Student: What surface does this antibody Fv cover on its target, a DUF6968 domain-containing protein from Pseudoalteromonas?

The target is: MILSEYVAINLSGEQNNMIIEVYSPEPDPLPGGDFRCKVRIQALNIDEFAYGVDALQAYCLSVKLLKIRLDEKQQEGWQFYFPGHLDHAIDFNDGYF

The starting design is: VH: QVQLQESGPGLVKPSETLSLTCTVSGFSEKDFLDHWVRQAPGKGLEWLGVINNNGITSYNTPFTSRLTISVDTSKNQFSLKLSSVTAADTAVYYCARFDPKYRFHWGQGTLVTVSS VL: EIVLTQSPDFQSVTPKEKVTITCRASQSVGNNLHWYQQKPDQSPKLLIKHASELVSGIPSRFSGSGSGTDFTLTINSLEAEDAATYYCQQSKGNQVTFGQGTKLEIK

Predicted starting complex, target first:
């Protein structure tokens, strides 16, 4: 499980502690031998699975899902920061994706 | 020292467009939220809307059809256009810039009167 | 829309007394509630951010408390210069609203 802590600020100036969680891939409970990987960011109401034919694919697709959801939140006006460093916004597309 | 200054006509005719510009000096951060707030004589504060440094806006619901907020980051300016004004739009108009460390910097306000 | 209701609307207060102003939100705003002071013919001035954080340069007689829906601004020993109108402001959900204001006068 990957867990990283950030600060998120929206258009109204709402400040939230933001934890990005990426869970270990697990077998999909539905028959078929597929795997799933959860991405959770509670502060942004993100709690979703990516699905793959095996554990590795589910994980890789979860990273793509994370990128898509963070990009969407930025287009809604969210900005992201390291805790204690509110003078320097994070560009997740530089060095993470 | 961050300073904000509202500029624009103090008198606007009914049905025309109210247009104001806020000029920001002394601000060096890349990220900001630029707000317009107004106050009718003897009344409370009324938030009009916000624009961030990427041009993304949110407007107070009653104003969504009449209000346009824009930003020009190269000039360190942001602006307000409020169309189809009536006497009810007479107010002191404030510009304000929010800093990510939650520091608001306010202009001094400018009275705009809507009258024939 | 999140409505902020302040209480009282008006209060006449003797210097050096403790003043309490409340703000109630129609839904939870967490700690995204802020307090402003506005003197006649002046811009609003931020006093308290995030419910309880005193802004640099603001006298320590000002304090804020609360979370969720119920918030309080306290002036522990009122000075004559504190005569003003006070507003709470919320910043949740890409909408900003202000309370209706509380006017403080000196007796």
């Amino acid at each position: 499980m990957i867990l990283s802590e950030y600060v998120a600020i929206n258009l109204s100036g709402e400040q939230n502690n933001m934890i990005i969680e990426v869970y270990s891939p697990e077998p999909d409970p539905l028959p078929g031998g597929d795997f799933r990987c959860k991405v959770r960011i509670q502060a942004l109401n993100i709690d979703e699975f990516a699905y793959g034919v095996d554990a590795l694919q589910a994980y890789c697709l979860s990273v793509k899902l994370l990128k898509i959801r963070l990009d969407e939140k930025q287009q809604e006006g969210w900005q992201f920061y390291f805790p204690g460093h509110l003078d320097h916004a994070i560009d997740f597309n530089d060095g993470y994706f | 020292q961050v300073q904000l200054q509202e500029s624009g006509p103090g008198l606007v005719k009914p049905s025309e467009t109210l247009s104001l510009t806020c000029t920001v000096s002394g601000f060096s951060e890349k990220d900001f939220l630029d707000h317009w707030v107004r106050q009718a004589p003897g009344k409370g504060l009324e938030w009009l809307g916000v624009i961030n440094n990427n041009g993304i806006t949110s407007y107070n619901t009653p104003f969504t059809s009449r209000l346009t907020i824009s930003v020009d980051t190269s000039k360190n300016q942001f602006s307000l256009k409020l169309s189809s004004v009536t006497a009810a739009d007479t107010a002191v108009y404030y510009c304000a810039r929010f800093d990510p460390k939650y520091r608001f910097h306010w202009g001094q306000g400018t009275l705009v009167t809507v009258s024939s | 829309e999140i409505v902020l209701t302040q209480s009282p609307d008006f209060q006449s207060v003797t210097p050096k007394e403790k003043v309490t102003i409340t703000c109630r939100a129609s839904q939870s705003v967490g700690n995204n509630l802020h307090w402003y002071q506005q003197k006649p013919d002046q811009s609003p001035k931020l006093l308290i951010k995030h419910a309880s954080e005193l802004v640099s340069g603001i006298p320590s007689r000002f304090s804020g408390s609360g979370s969720g829906t119920d918030f309080t601004l306290t002036i522990n020993s009122l000075e004559a210069e504190d005569a003003a109108t006070y507003y709470c402001q919320q910043s949740k959900g890409n909408q900003v609203t202000f309370g209706q204001g509380t006017k403080l006068e000196i007796k």

Tutor: It covers a loop and strand running from Leu11 to Gln15, plus a patch including Gln75, Gly77, Tyr81 and Leu86. Target residues have no prefix; H: and L: mark the binder's heavy and light chains, each numbered sequentially. All structures and outcomes here are computed, not measured.

Student: Is the first trial, L:His50Leu, bad news for binding?

Tutor: Neither good nor bad, by prediction. Either side chain at this CDR-L2 position only grazes Gln15. The starting design remains the template, meaning the best design so far, on which each trial builds.

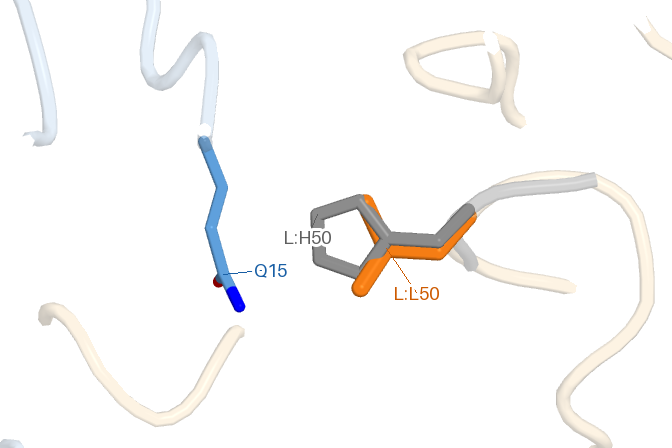
L:His50Leu near Gln15, with the old side chain gray, the new one orange and target residues blue. Throughout, dashed lines are the polar contacts of just the one model drawn; the discussion ignores those that don't recur across predictions.

Student: True or false: L:Ser91Asn strengthens binding.

Tutor: True, predicted binding improves. This CDR-L3 residue keeps its backbone hydrogen bond to Ser12 and loses one to Glu14, while the new side chain bonds to the backbone of Ser12 and Gly13. The amide probably reaches groups that serine's short hydroxyl cannot. The mutation joins the template.

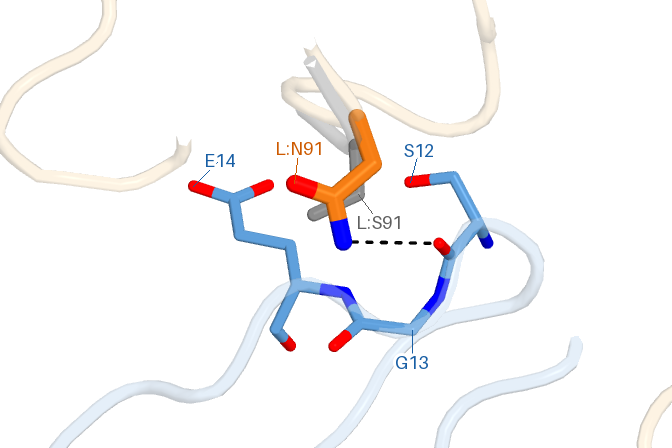
L:Ser91Asn beside Ser12, Gly13 and Glu14.

Student: If we swap in H:Ser58Leu, does the binder hold on any differently?

Tutor: Yes, it is predicted to hold on better. Serine and leucine at this CDR-H2 position both rest against Leu11, but the larger, nonpolar leucine plausibly covers that hydrophobic side chain better. It is carried forward too.

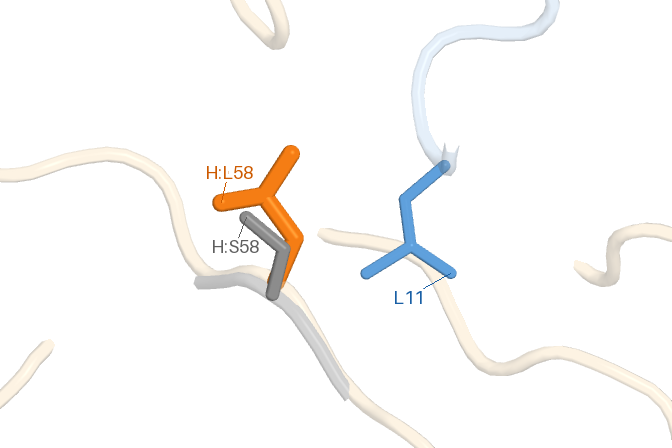
H:Ser58Leu beside Leu11.

Student: Is H:Asn53Leu/L:Asn91His bad news?

Tutor: Yes, predicted binding is far weaker, so the template stands. Leucine in CDR-H2 cannot keep asparagine's hydrogen bond to Gln79. The histidine adds contacts with Gly13 and Glu14, but nearby L:Asn94 loses its packing against Asn10 and its bonds to the backbone of Leu11 and Ser12. This trial alone cannot divide the blame.

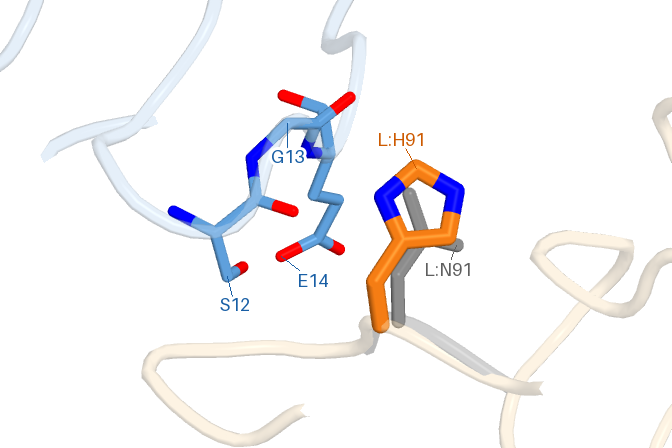
L:Asn91His, one mutation of the pair, beside Ser12, Gly13 and Glu14.

Student: True or false: L:Asn91His alone strengthens binding.

Tutor: False; predicted binding gets far weaker even without the other mutation. Histidine keeps asparagine's hydrogen bonds and adds one to the Glu14 backbone, yet H:Phe98 comes off Gly13 and H:Asp31 loses its bond to Tyr81. The bulkier ring may gain locally while unsettling the wider fit.

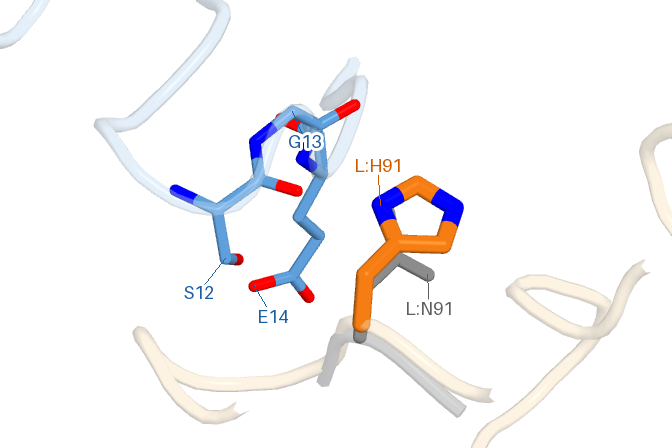
L:Asn91His beside Ser12, Gly13 and Glu14.

Student: With H:Val50Leu/L:Lys92Gln, does the binder hold on differently?

Tutor: Yes, its modelled hold is far weaker. In CDR-H2, leucine meets Leu11 as valine does, but neutral glutamine in CDR-L3 gives up lysine's salt bridge to Glu14. Losing that charge pair is a likely cost, though crowding by the leucine could also contribute.

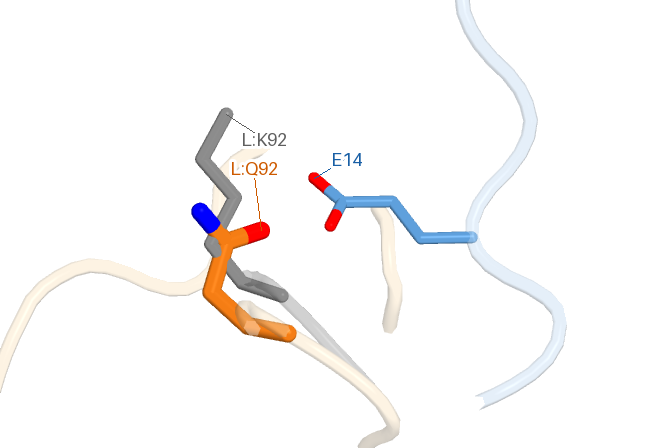
L:Lys92Gln beside Glu14.

Student: Does L:Asn91Arg spell bad news?

Tutor: Yes, the predicted loss is large. Arginine lies against Ser12 and Gly13 without asparagine's side-chain bonds to their backbone, and H:Phe98 and L:Asn94 both lose contacts. Like histidine, it may be too big here.

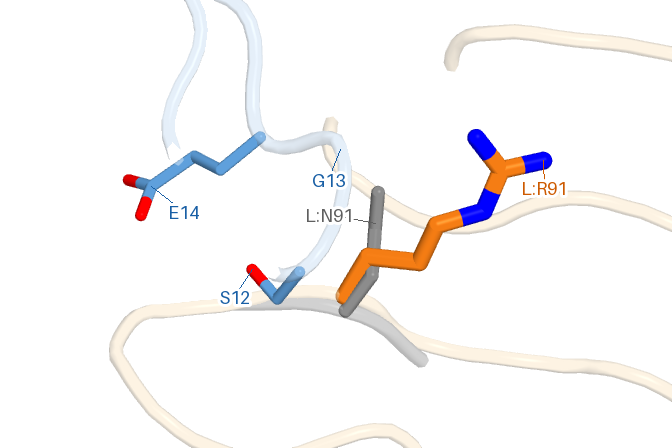
L:Asn91Arg beside Ser12, Gly13 and Glu14.

Student: True or false: H:Asp31Glu/H:Leu58Asn strengthens binding.

Tutor: False; computed binding gets weaker. In CDR-H1, the longer glutamate touches Gln79 and Ala89 instead of hydrogen bonding to Tyr81. The polar asparagine, meanwhile, scarcely reaches Leu11, which leucine covers. Either loss could explain the result.

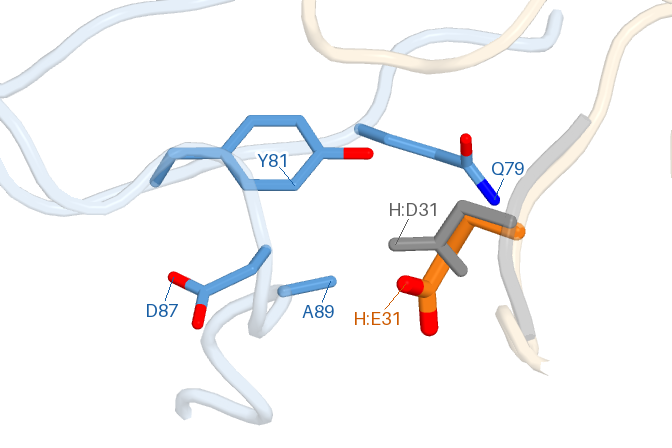
H:Asp31Glu among Gln79, Tyr81, Asp87 and Ala89.

Student: If we swap in L:Gln95Asn, does the hold change?

Tutor: Not really; it is predicted to be much as before. Although this position is in CDR-L3, both amides merely brush Ser12, so shortening the side chain has little to disturb.

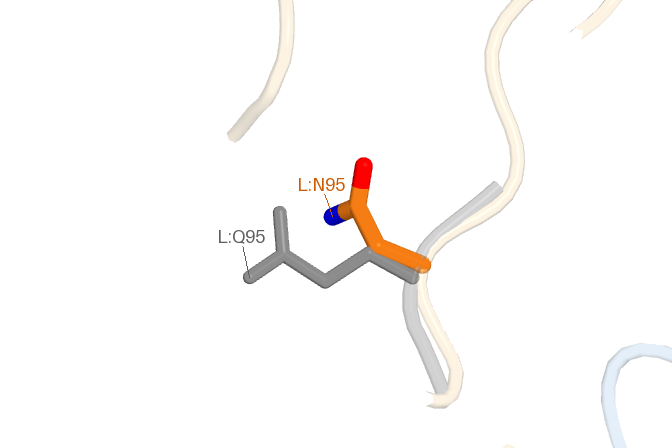
L:Gln95Asn, with no target residue close enough to be drawn.

Student: Is L:Gln95Arg bad news?

Tutor: Neither good nor bad in the prediction. Arginine brings length and positive charge but finds no new partner, only the same faint contact with Ser12. The template keeps glutamine.

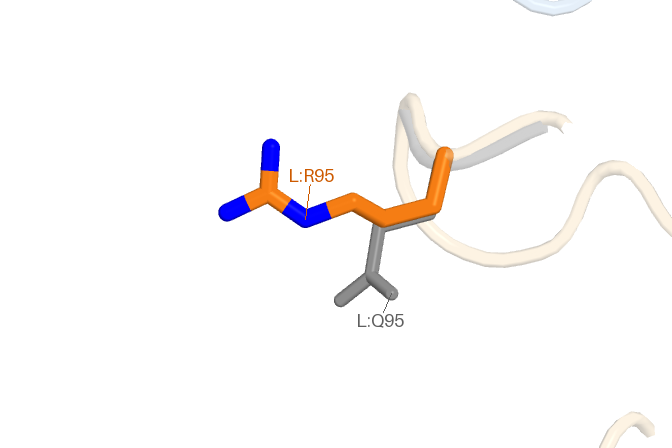
L:Gln95Arg, with no target residue near enough to show.

Student: True or false: L:Val96Leu strengthens binding.

Tutor: False; predicted binding is essentially unchanged. Valine in CDR-L3 sits against Ser12, whereas leucine hardly meets it, suggesting that this contact contributes little. Valine stays.

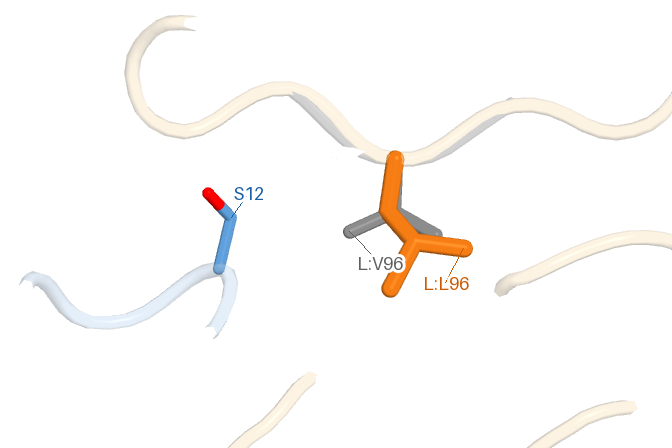
L:Val96Leu near Ser12.

Student: Does H:Asn54Lys alter the binder's hold?

Tutor: Not appreciably, in the model. Asparagine in CDR-H2 skims Gln79, and lysine skims both Gln74 and Gln79 without bonding to either. The template is unchanged.

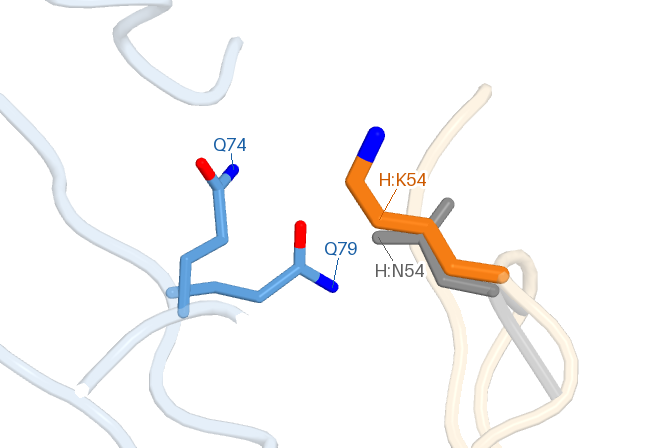
H:Asn54Lys near Gln74 and Gln79.

Student: Would L:Asn91Thr be bad news?

Tutor: Yes, predicted binding weakens, though less than with histidine or arginine. Threonine's backbone still bonds to Ser12, but the side-chain bonds to the backbone of Ser12 and Gly13 vanish. As with serine, a short hydroxyl seems a poor substitute for the amide.

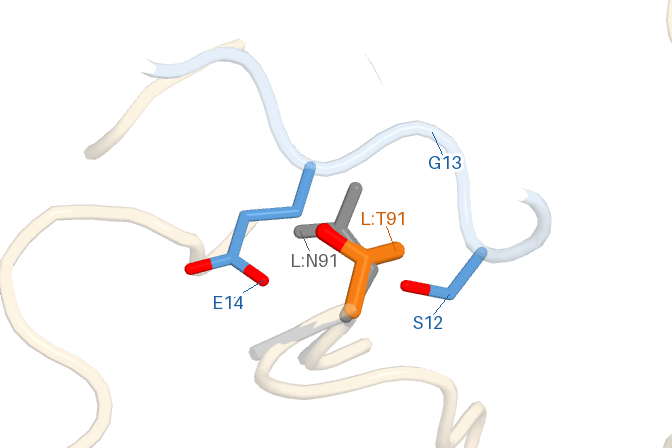
L:Asn91Thr beside Ser12, Gly13 and Glu14.

Student: True or false: H:Tyr102Phe/L:Gly93Asn strengthens binding.

Tutor: True, binding is predicted to improve, and both mutations enter the template. Either aromatic ring in CDR-H3 only grazes Gly13, and asparagine in CDR-L3 keeps glycine's backbone bond to Glu14. The contacts do not explain the gain, and neither mutation can be credited alone.

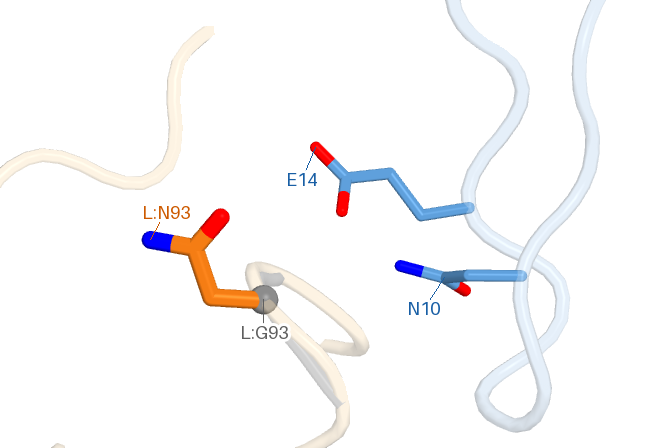
L:Gly93Asn near Asn10 and Glu14.

Student: If we swap in H:Leu33Tyr/L:Asn32Trp, is the hold any different?

Tutor: Yes, it is expected to be far weaker. Tyrosine in CDR-H1 keeps the Leu11 contact, reaches Ile9 and bonds to Gln79; tryptophan in CDR-L1 keeps Glu14 and adds Gln15. However, H:Pro100 leaves Leu86, H:Lys101 shifts from Asp87 to Leu86, and L:Asn91 loses its bond to Gly13. One or both large rings may displace the surrounding loops.

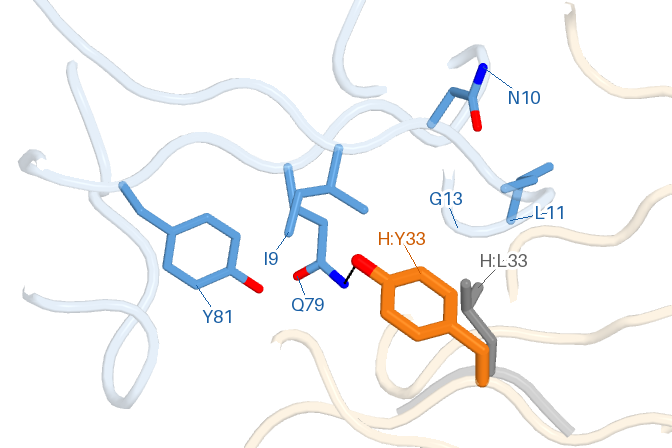
H:Leu33Tyr among Ile9, Leu11, Gln79 and neighbouring target residues.

Student: Is H:Leu33Ile/H:Asn53Gln bad news?

Tutor: Neither good nor bad, as computed. Isoleucine preserves leucine's hydrophobic contact with Leu11, and glutamine, like asparagine in this template, hardly reaches Gln79. Neither conservative mutation is kept.

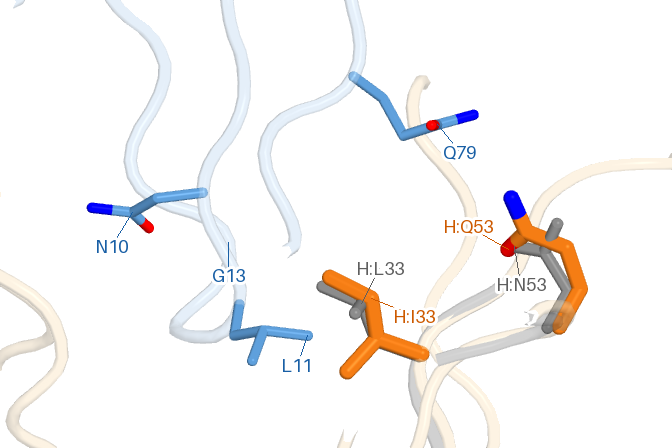
H:Leu33Ile/H:Asn53Gln near Asn10, Leu11, Gly13 and Gln79.

Student: Which design is best overall?

Tutor: The one carrying H:Ser58Leu/H:Tyr102Phe/L:Ser91Asn/L:Gly93Asn. It is predicted to bind far better than the start, with a confidently modelled interface.

Its sequence is: VH: QVQLQESGPGLVKPSETLSLTCTVSGFSEKDFLDHWVRQAPGKGLEWLGVINNNGITLYNTPFTSRLTISVDTSKNQFSLKLSSVTAADTAVYYCARFDPKFRFHWGQGTLVTVSS VL: EIVLTQSPDFQSVTPKEKVTITCRASQSVGNNLHWYQQKPDQSPKLLIKHASELVSGIPSRFSGSGSGTDFTLTINSLEAEDAATYYCQQNKNNQVTFGQGTKLEIK

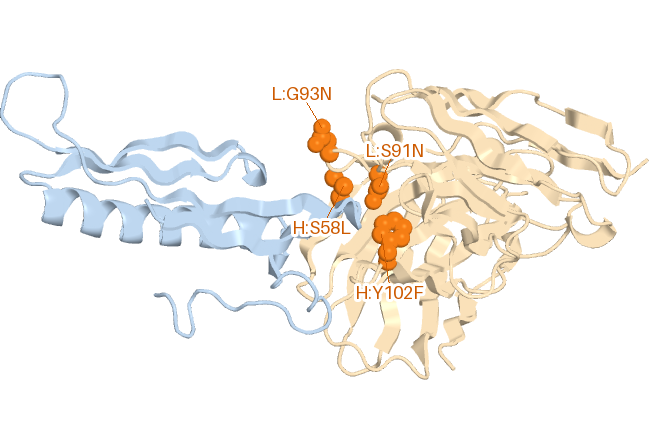
The final complex, with the target pale blue, the binder pale orange and side chains that differ from the start as orange spheres.

Student: So what does this target want from a binder?

Tutor: The predictions favor hydrogen bonds to its backbone from Leu11 to Gly13, supplied by the compact amides of L:Asn91 and L:Asn94. They also favor moderately sized hydrophobic side chains around Leu11: H:Leu33, H:Val50 and H:Leu58. The positive charge of L:Lys92 opposite Glu14 and the short carboxylate of H:Asp31 at Tyr81 look worth keeping, as do H:Phe102 and L:Asn93 together, although that evidence comes from paired mutations.

The substitutions at L:His50, L:Gln95, L:Val96 and H:Asn54 make little predicted difference. What the predictions discourage is replacing L:Asn91 with a short hydroxyl or a bulky side chain, or putting large aromatics at both H:Leu33 and L:Asn32, where new contacts come at the expense of existing ones.